Redesigning a minibinder against a DUF1642 domain-containing protein

The target is a DUF1642 domain-containing protein from Erysipelotrichaceae.

Target sequence: MEKKTLNKLLENALKTDCIQIIYELLKLNPEGEELINDWYEKNDQKRKEEAQDAEFINLWDERILPTVMAFNEYGGGDYREEDDAIFLLWELSKMGKEKNISWNARKMVMDSMMEQYAIGNSGFEDMLYEIASGFCDTEEEIVYFEEL

Starting binder: MRKYSKDFMSFLVSVLSKYPMNPEQREIFDELYRAYERFLDNGGYLSDPDYDNFMYLYRKLRRAIRR

Backbone model:
Amino acid sequence: MEKKTLNKLLENALKTDCIQIIYELLKLNPEGEELINDWYEKNDQKRKEEAQDAEFINLWDERILPTVMAFNEYGGGDYREEDDAIFLLWELSKMGKEKNISWNARKMVMDSMMEQYAIGNSGFEDMLYEIASGFCDTEEEIVYFEEL
Amino acid sequence: MRKYSKDFMSFLVSVLSKYPMNPEQREIFDELYRAYERFLDNGGYLSDPDYDNFMYLYRKLRRAIRR
């Protein structure tokens, strides 16, 4: 059976219908259980990695960057906001080193951090540089960072 | 007294320690480092005023190095 024929047959099927069909197929070929487990493991790992990438990017974009941009614009800001950003920058650094954050996500955040570093008026320059440099794992990634 | 993250405090000290310092900046760093050593000797505990003073010294030094 061709894949597009199967798609047509199941076009209006509920998830429960598909599960029932899979159960009936497994009765005929129990080795299919291994395929389902392998698929689940691969898809589960991919989802976890994508969620970690999103969490990492959002920590920078939504929780840290607004403060850094404001501090760059005004040459400083409120001490409480400064201390909160320092702590979140540390959390960002930990996440980038300890979790399986993809190079694409690390690169996106690194680019943005170094853009703010180049403005040079926020007071976070030492942390921005140190943390962004720490997102590099390979020699190619280090070369990329050094050319920013 | 409250418990603070040793890893966080260590991170702050490590970031600053990588920059060259003039004698005035070095004196501020030495005061900061003594506060950090007391924090470690106390098992990761600081009073709220001592934590505030540590963060004050950290911010003061960071701004001075920026120049």
């Amino acid at each position: 059976m061709e894949k597009k024929t199967l798609n047509k047959l199941l076009e209006n099927a509920l998830k429960t219908d598909c599960i029932q069909i899979i159960y009936e197929l497994l009765k005929l070929n129990p080795e299919g259980e291994e395929l389902i487990n392998d698929w689940y493991e691969k898809n589960d790992q991919k989802r976890k990695e994508e969620a970690q990438d999103a969490e990492f990017i959002n920590l920078w974009d939504e929780r840290i960057l607004p403060t850094v941009m404001a501090f760059n614009e005004y040459g400083g800001g409120d001490y409480r906001e400064e201390d909160d950003a320092i702590f979140l920058l540390w959390e960002l650094s930990k996440m980038g080193k300890e979790k399986n954050i993809s190079w694409n996500a690390r690169k996106m955040v690194m680019d943005s951090m170094m853009e703010q570093y180049a403005i040079g008026n926020s007071g976070f320059e030492d942390m921005l540089y140190e943390i962004a440099s720490g997102f590099c794992d390979t020699e190619e990634e280090i070369v990329y960072f050094e050319e920013l | 007294m409250r418990k603070y993250s040793k890893d966080f405090m260590s991170f702050l000290v490590s970031v600053l320690s990588k920059y060259p310092m003039n004698p005035e900046q070095r004196e501020i760093f030495d005061e900061l480092y003594r506060a950090y050593e007391r924090f470690l000797d106390n098992g990761g505990y600081l009073s709220d005023p001592d934590y505030d003073n540590f963060m004050y010294l950290y911010r003061k030094l960071r701004r001075a190095i920026r120049r």

All structures here are computed, and every statement about binding rests on a prediction for the modelled interface, not on a measurement.

The first candidate, F8L in the binder's first helix, is predicted to bind worse than the starting design, which serves as the parent. F8 lies against a hydrophobic patch formed by target I86, F87 and W90, whereas leucine reaches only W90. The binder's third helix shifts its contacts too: R59 gains a salt bridge to target E82, but Y58 leaves target I86 and R62 leaves target F124 and D126. The smaller side chain probably covers too little of the patch.

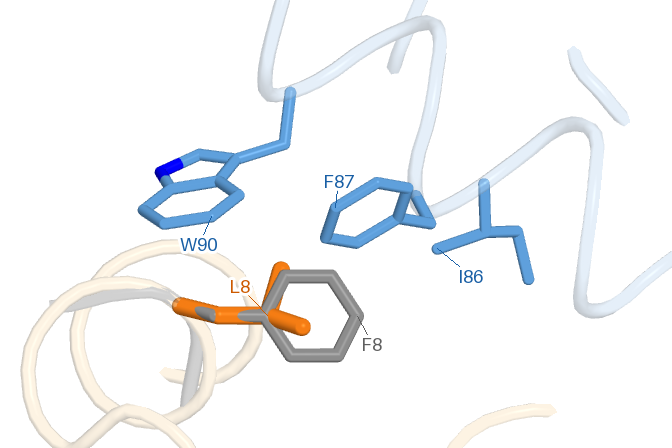
F8L beside target I86, F87 and W90, with the old side chain in gray, the new one in orange and target residues in blue. Each close-up shows one of several predicted models, with close polar atoms joined by dashes; the text counts only contacts that most of the models share.

R66L, near the end of the binder's third helix, is expected to give a weaker binder. The arginine rests against target G123 and E125 and forms a salt bridge with the latter. With leucine, the model cannot place the binder reliably. Either losing the charge or putting a greasy side chain beside a carboxylate could be responsible.

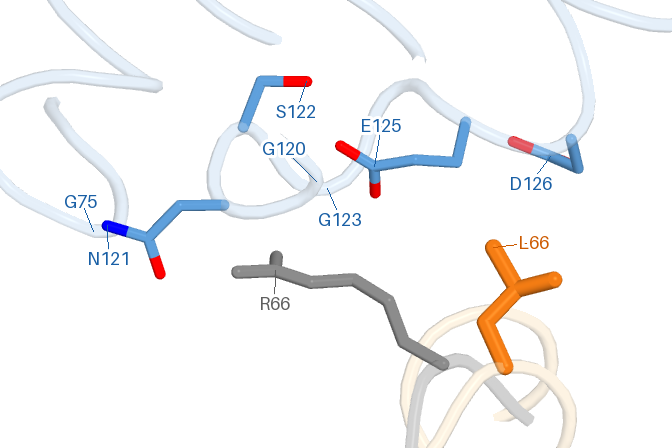
R66L with the surrounding target residues, including G123, E125 and D126.

With R59A, predicted binding is much weaker. Binder R59, also on the third helix, lies along target Y79 and E82 and pairs its charge with D83. Alanine offers neither the reach nor the charge, and the binder's position becomes uncertain, which suggests that this arginine is an anchor.

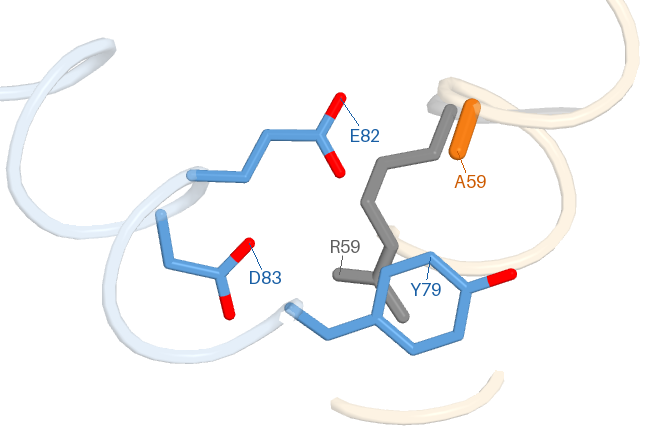
R59A near target Y79, E82 and D83.

R66S is predicted to be harmless, with no real gain either, and is not kept. Serine only grazes target G123 and E125, while binder M55 picks up a contact with target D83. The salt bridge from position 66 thus looks dispensable. Leucine's trouble more likely came from its hydrophobic bulk at this polar site than from the missing charge.

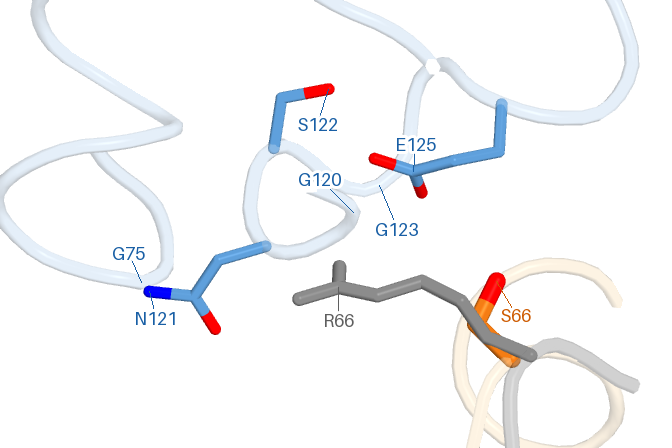
R66S beside target G123, E125 and neighboring residues.

S5I, in the loop before the binder's first helix, is predicted to impair binding. Serine just brushes target W90, and isoleucine makes no lasting contact with the target. New contacts appear elsewhere, from binder Y4 to target W90, L12 to I86 and M55 to D83, so the contacts do not readily explain the loss. Serine often caps the start of a helix, a job isoleucine cannot do, and that may matter here.

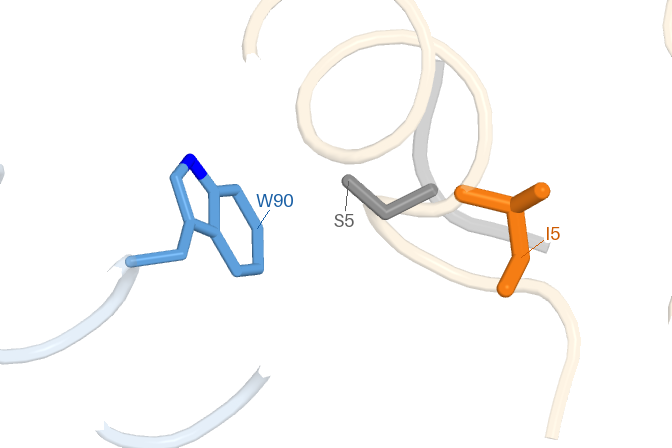
S5I near target W90.

The candidate F8M is predicted to bind worse. Methionine keeps the contacts with target F87 and W90 but gives up I86. Taken with F8L, this suggests that a broad, rigid aromatic ring spans the patch in a way that neither aliphatic side chain can match.

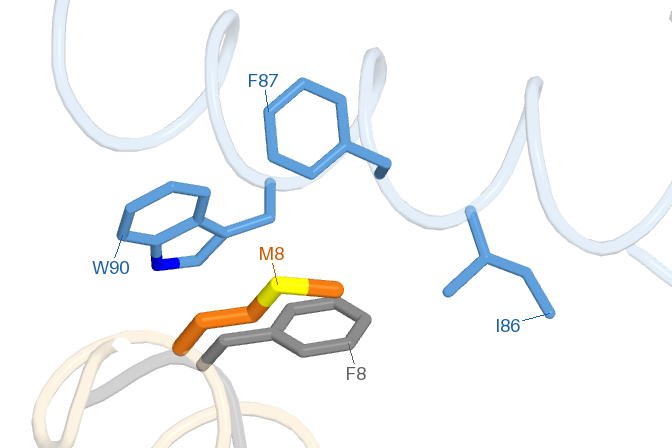
F8M against target I86, F87 and W90.

R59Y is expected to make a much weaker binder. Tyrosine is large and could in principle stack with target Y79, but it cannot reproduce arginine's salt bridge to target D83, and no dependable binding arrangement emerges. Since a small and a large neutral residue fare alike, the site probably needs a long, positively charged side chain.

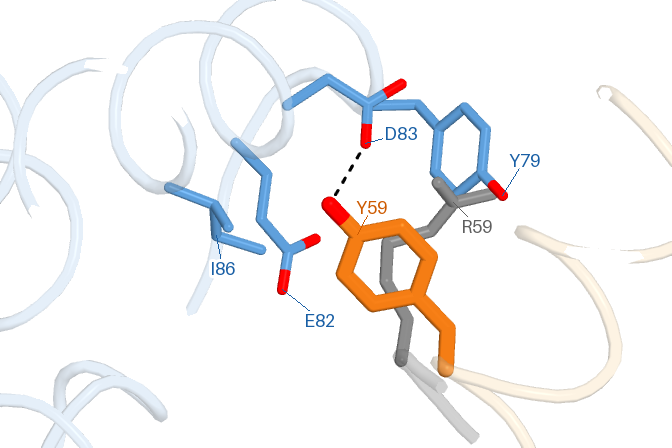
R59Y among target Y79, E82, D83 and I86.

D7N, early in the binder's first helix, is predicted to be harmful. Aspartate and asparagine both only skim target W90, so the contacts offer no explanation. A negative charge tends to stabilize the first turn of a helix, and the cost may lie within the binder itself.

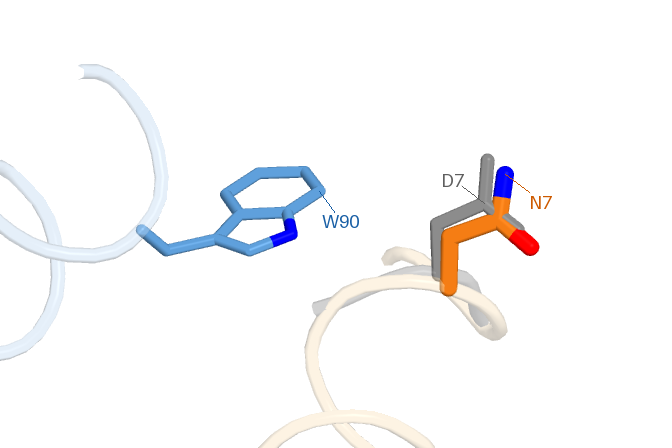
D7N near target W90.

V15L, further along the first helix, is predicted to improve binding. Valine touches target D126, while the longer leucine settles against target M127 and E130. Binder M55 also gains a contact with target D83, and binder R62 loses one with target F124. Methionine and the aliphatic stem of glutamate plausibly make better company for a hydrophobic side chain than aspartate does, and leucine also favors a helix more than valine. This candidate becomes the parent.

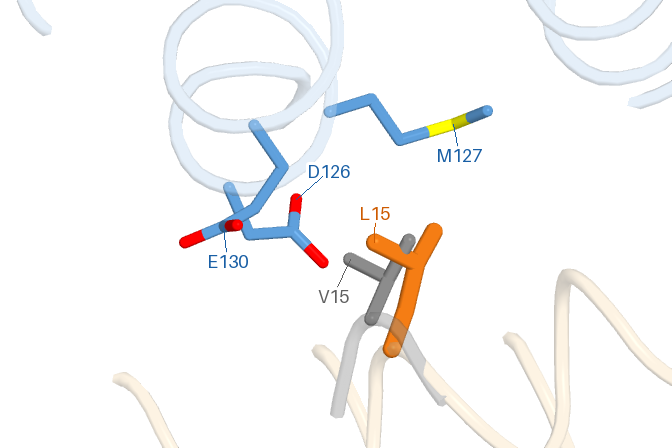
V15L beside target D126, M127 and E130.

On this new parent, S5V gives weaker predicted binding. Like isoleucine, valine loses the serine's light touch on target W90. Binder Y4 now meets target F87 and W90 and hydrogen bonds to E91, while binder R66 loses its packing against target E125. Both branched hydrophobic replacements draw Y4 onto the target without any predicted benefit, consistent with serine helping to set the local backbone shape.

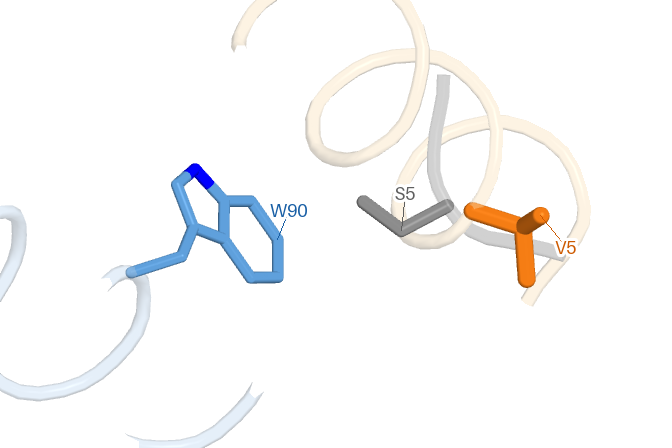
S5V near target W90.

The candidate Y4F is predicted to bind much worse. Neither ring at this position in the binder's opening loop holds a persistent contact with the target, and the only interface change is that binder R66 no longer lies against target E125. That hardly accounts for so large an effect from removing a hydroxyl, and the cause remains unclear.

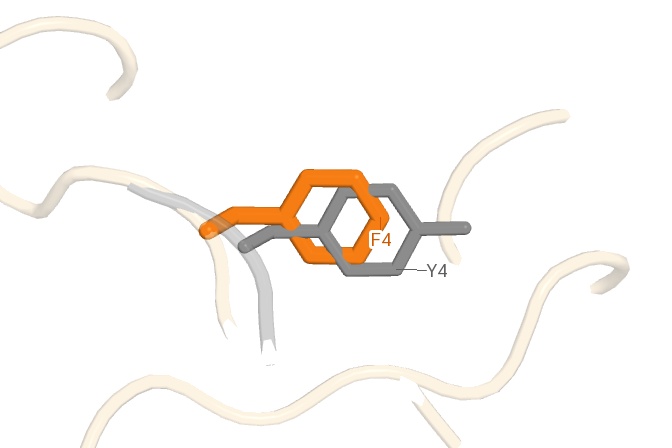
Y4F, with no target residue close enough to be drawn.

K18M leaves predicted binding about the same. At the far end of the binder's first helix, lysine forms a salt bridge with target E130, and methionine lies against that same residue without the charge. Packing appears to be a fair substitute for the ion pair here, but it brings no advantage and the parent keeps K18.

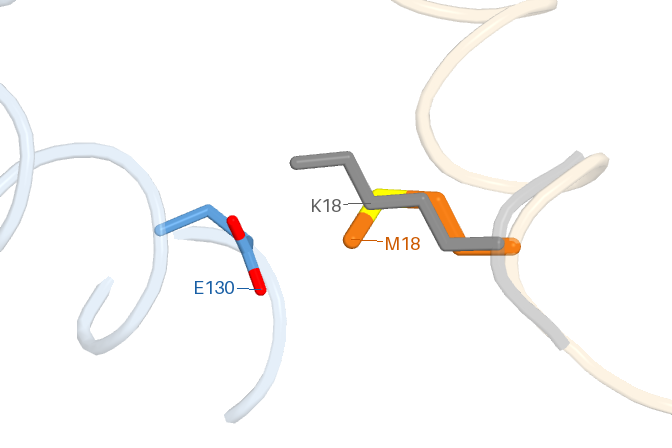
K18M beside target E130.

Y58A is predicted to impair binding severely. Binder Y58 extends from the third helix to target I86, the residue that binder F8 also touches. With alanine, the model no longer docks the binder with any certainty. The ring probably completes the hydrophobic cover over I86, and may also brace the binder's helices against each other.

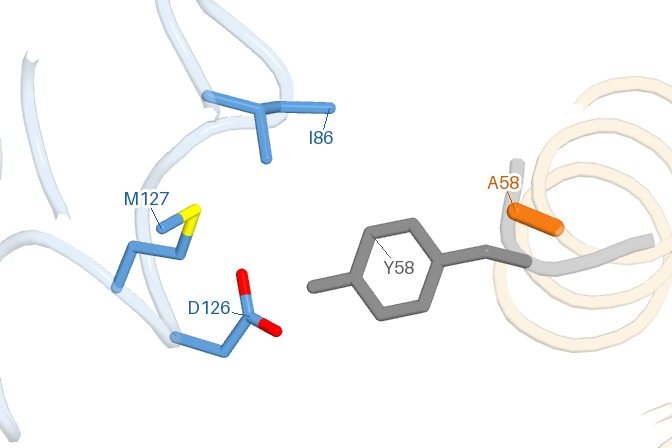
Y58A, with the variant laid onto the earlier design's pose, near target I86, D126 and M127.

L16A is expected to give a stronger binder. Position 16 is in the binder's first helix, and neither leucine nor alanine has a sustained contact with the target, so the contacts do not explain the gain. A smaller side chain next to L15 might let the helix settle more comfortably, though that is conjecture. The replacement is carried forward, and the parent is now V15L+L16A.

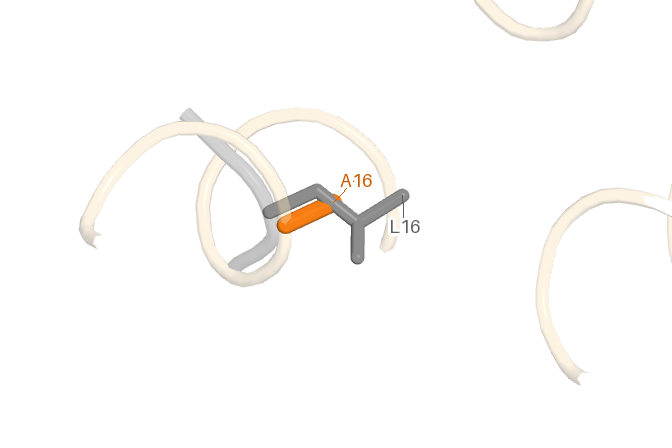
L16A, with no target residue close enough to be drawn.

Y4F, tried again on this parent, is predicted to be neutral and is not adopted. Tyrosine here makes glancing contact with target F87, and phenylalanine has no regular partner on the target. The same replacement carried a large predicted penalty before L16A, so the hydroxyl is not a fixed requirement, and its value seems to depend on the rest of the binder.

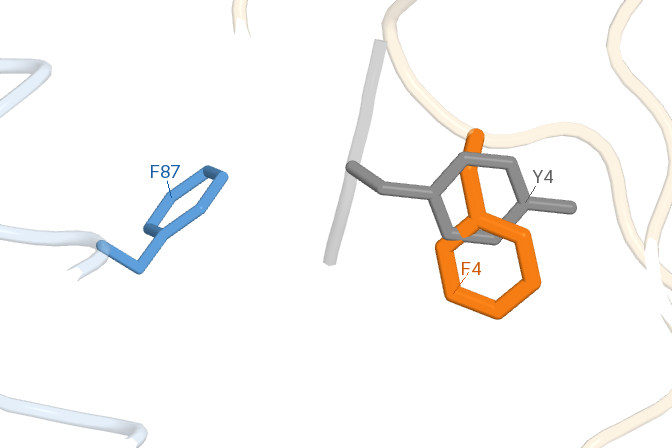
Y4F near target F87.

With K3M, predicted binding is far weaker. In the parent, K3 reaches from the binder's opening loop to lie against target F87. Methionine is similar in length, yet the modelled complex loses its well-defined arrangement. The charge may be what counts, since lysine can interact favorably with an aromatic face and this part of the target is acidic overall.

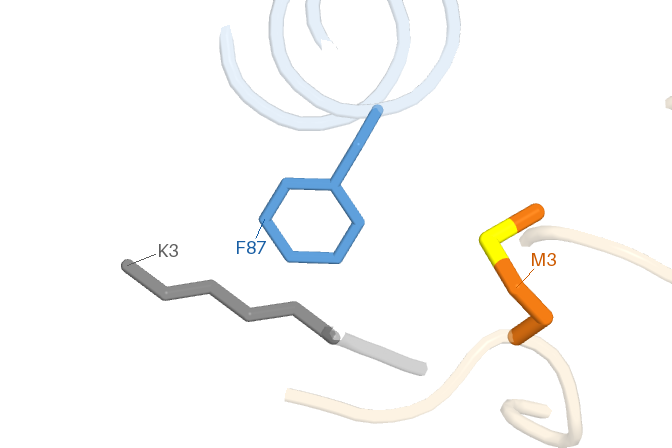
K3M, with the variant laid onto the earlier design's pose, beside target F87.

The best design of the run is V15L+L16A, which is predicted to bind far better than the starting design and has a confidently modelled interface.

Final binder: MRKYSKDFMSFLVSLASKYPMNPEQREIFDELYRAYERFLDNGGYLSDPDYDNFMYLYRKLRRAIRR

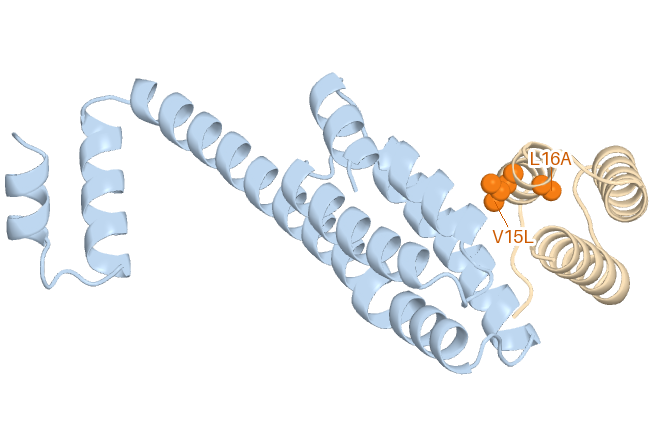
The whole final complex, with the target in pale blue, the binder in pale orange and the side chains of V15L and L16A as orange spheres.

The predictions favor a binder that covers the target's hydrophobic patch and sets positive charge against the acidic residues beside it. Over target I86, F87 and W90, they favor aromatic rings at binder positions 8 and 58, with lysine at position 3 reaching F87. Binder position 59 calls for arginine, facing target Y79, E82 and D83. At position 15, leucine against target M127 and E130 is preferred to valine, and alanine is preferred to leucine next door at 16. Other binder residues contribute in the final model but were never varied: F11 meets target W90 and I131, L12 and M55 meet I86, Y19 meets D126, and R62 and R63 form salt bridges with E82, with R62 also hydrogen bonding to the backbone of G123.

The edges are more forgiving, since binder position 18 accepts methionine and position 66 accepts serine, though not leucine. The predictions argue against trading away the rings at 8 and 58, neutralizing K3, D7 or R59, or putting a branched hydrophobic residue in place of S5. Y4 is best left alone, as phenylalanine there is predicted to be harmless in one background and very harmful in another.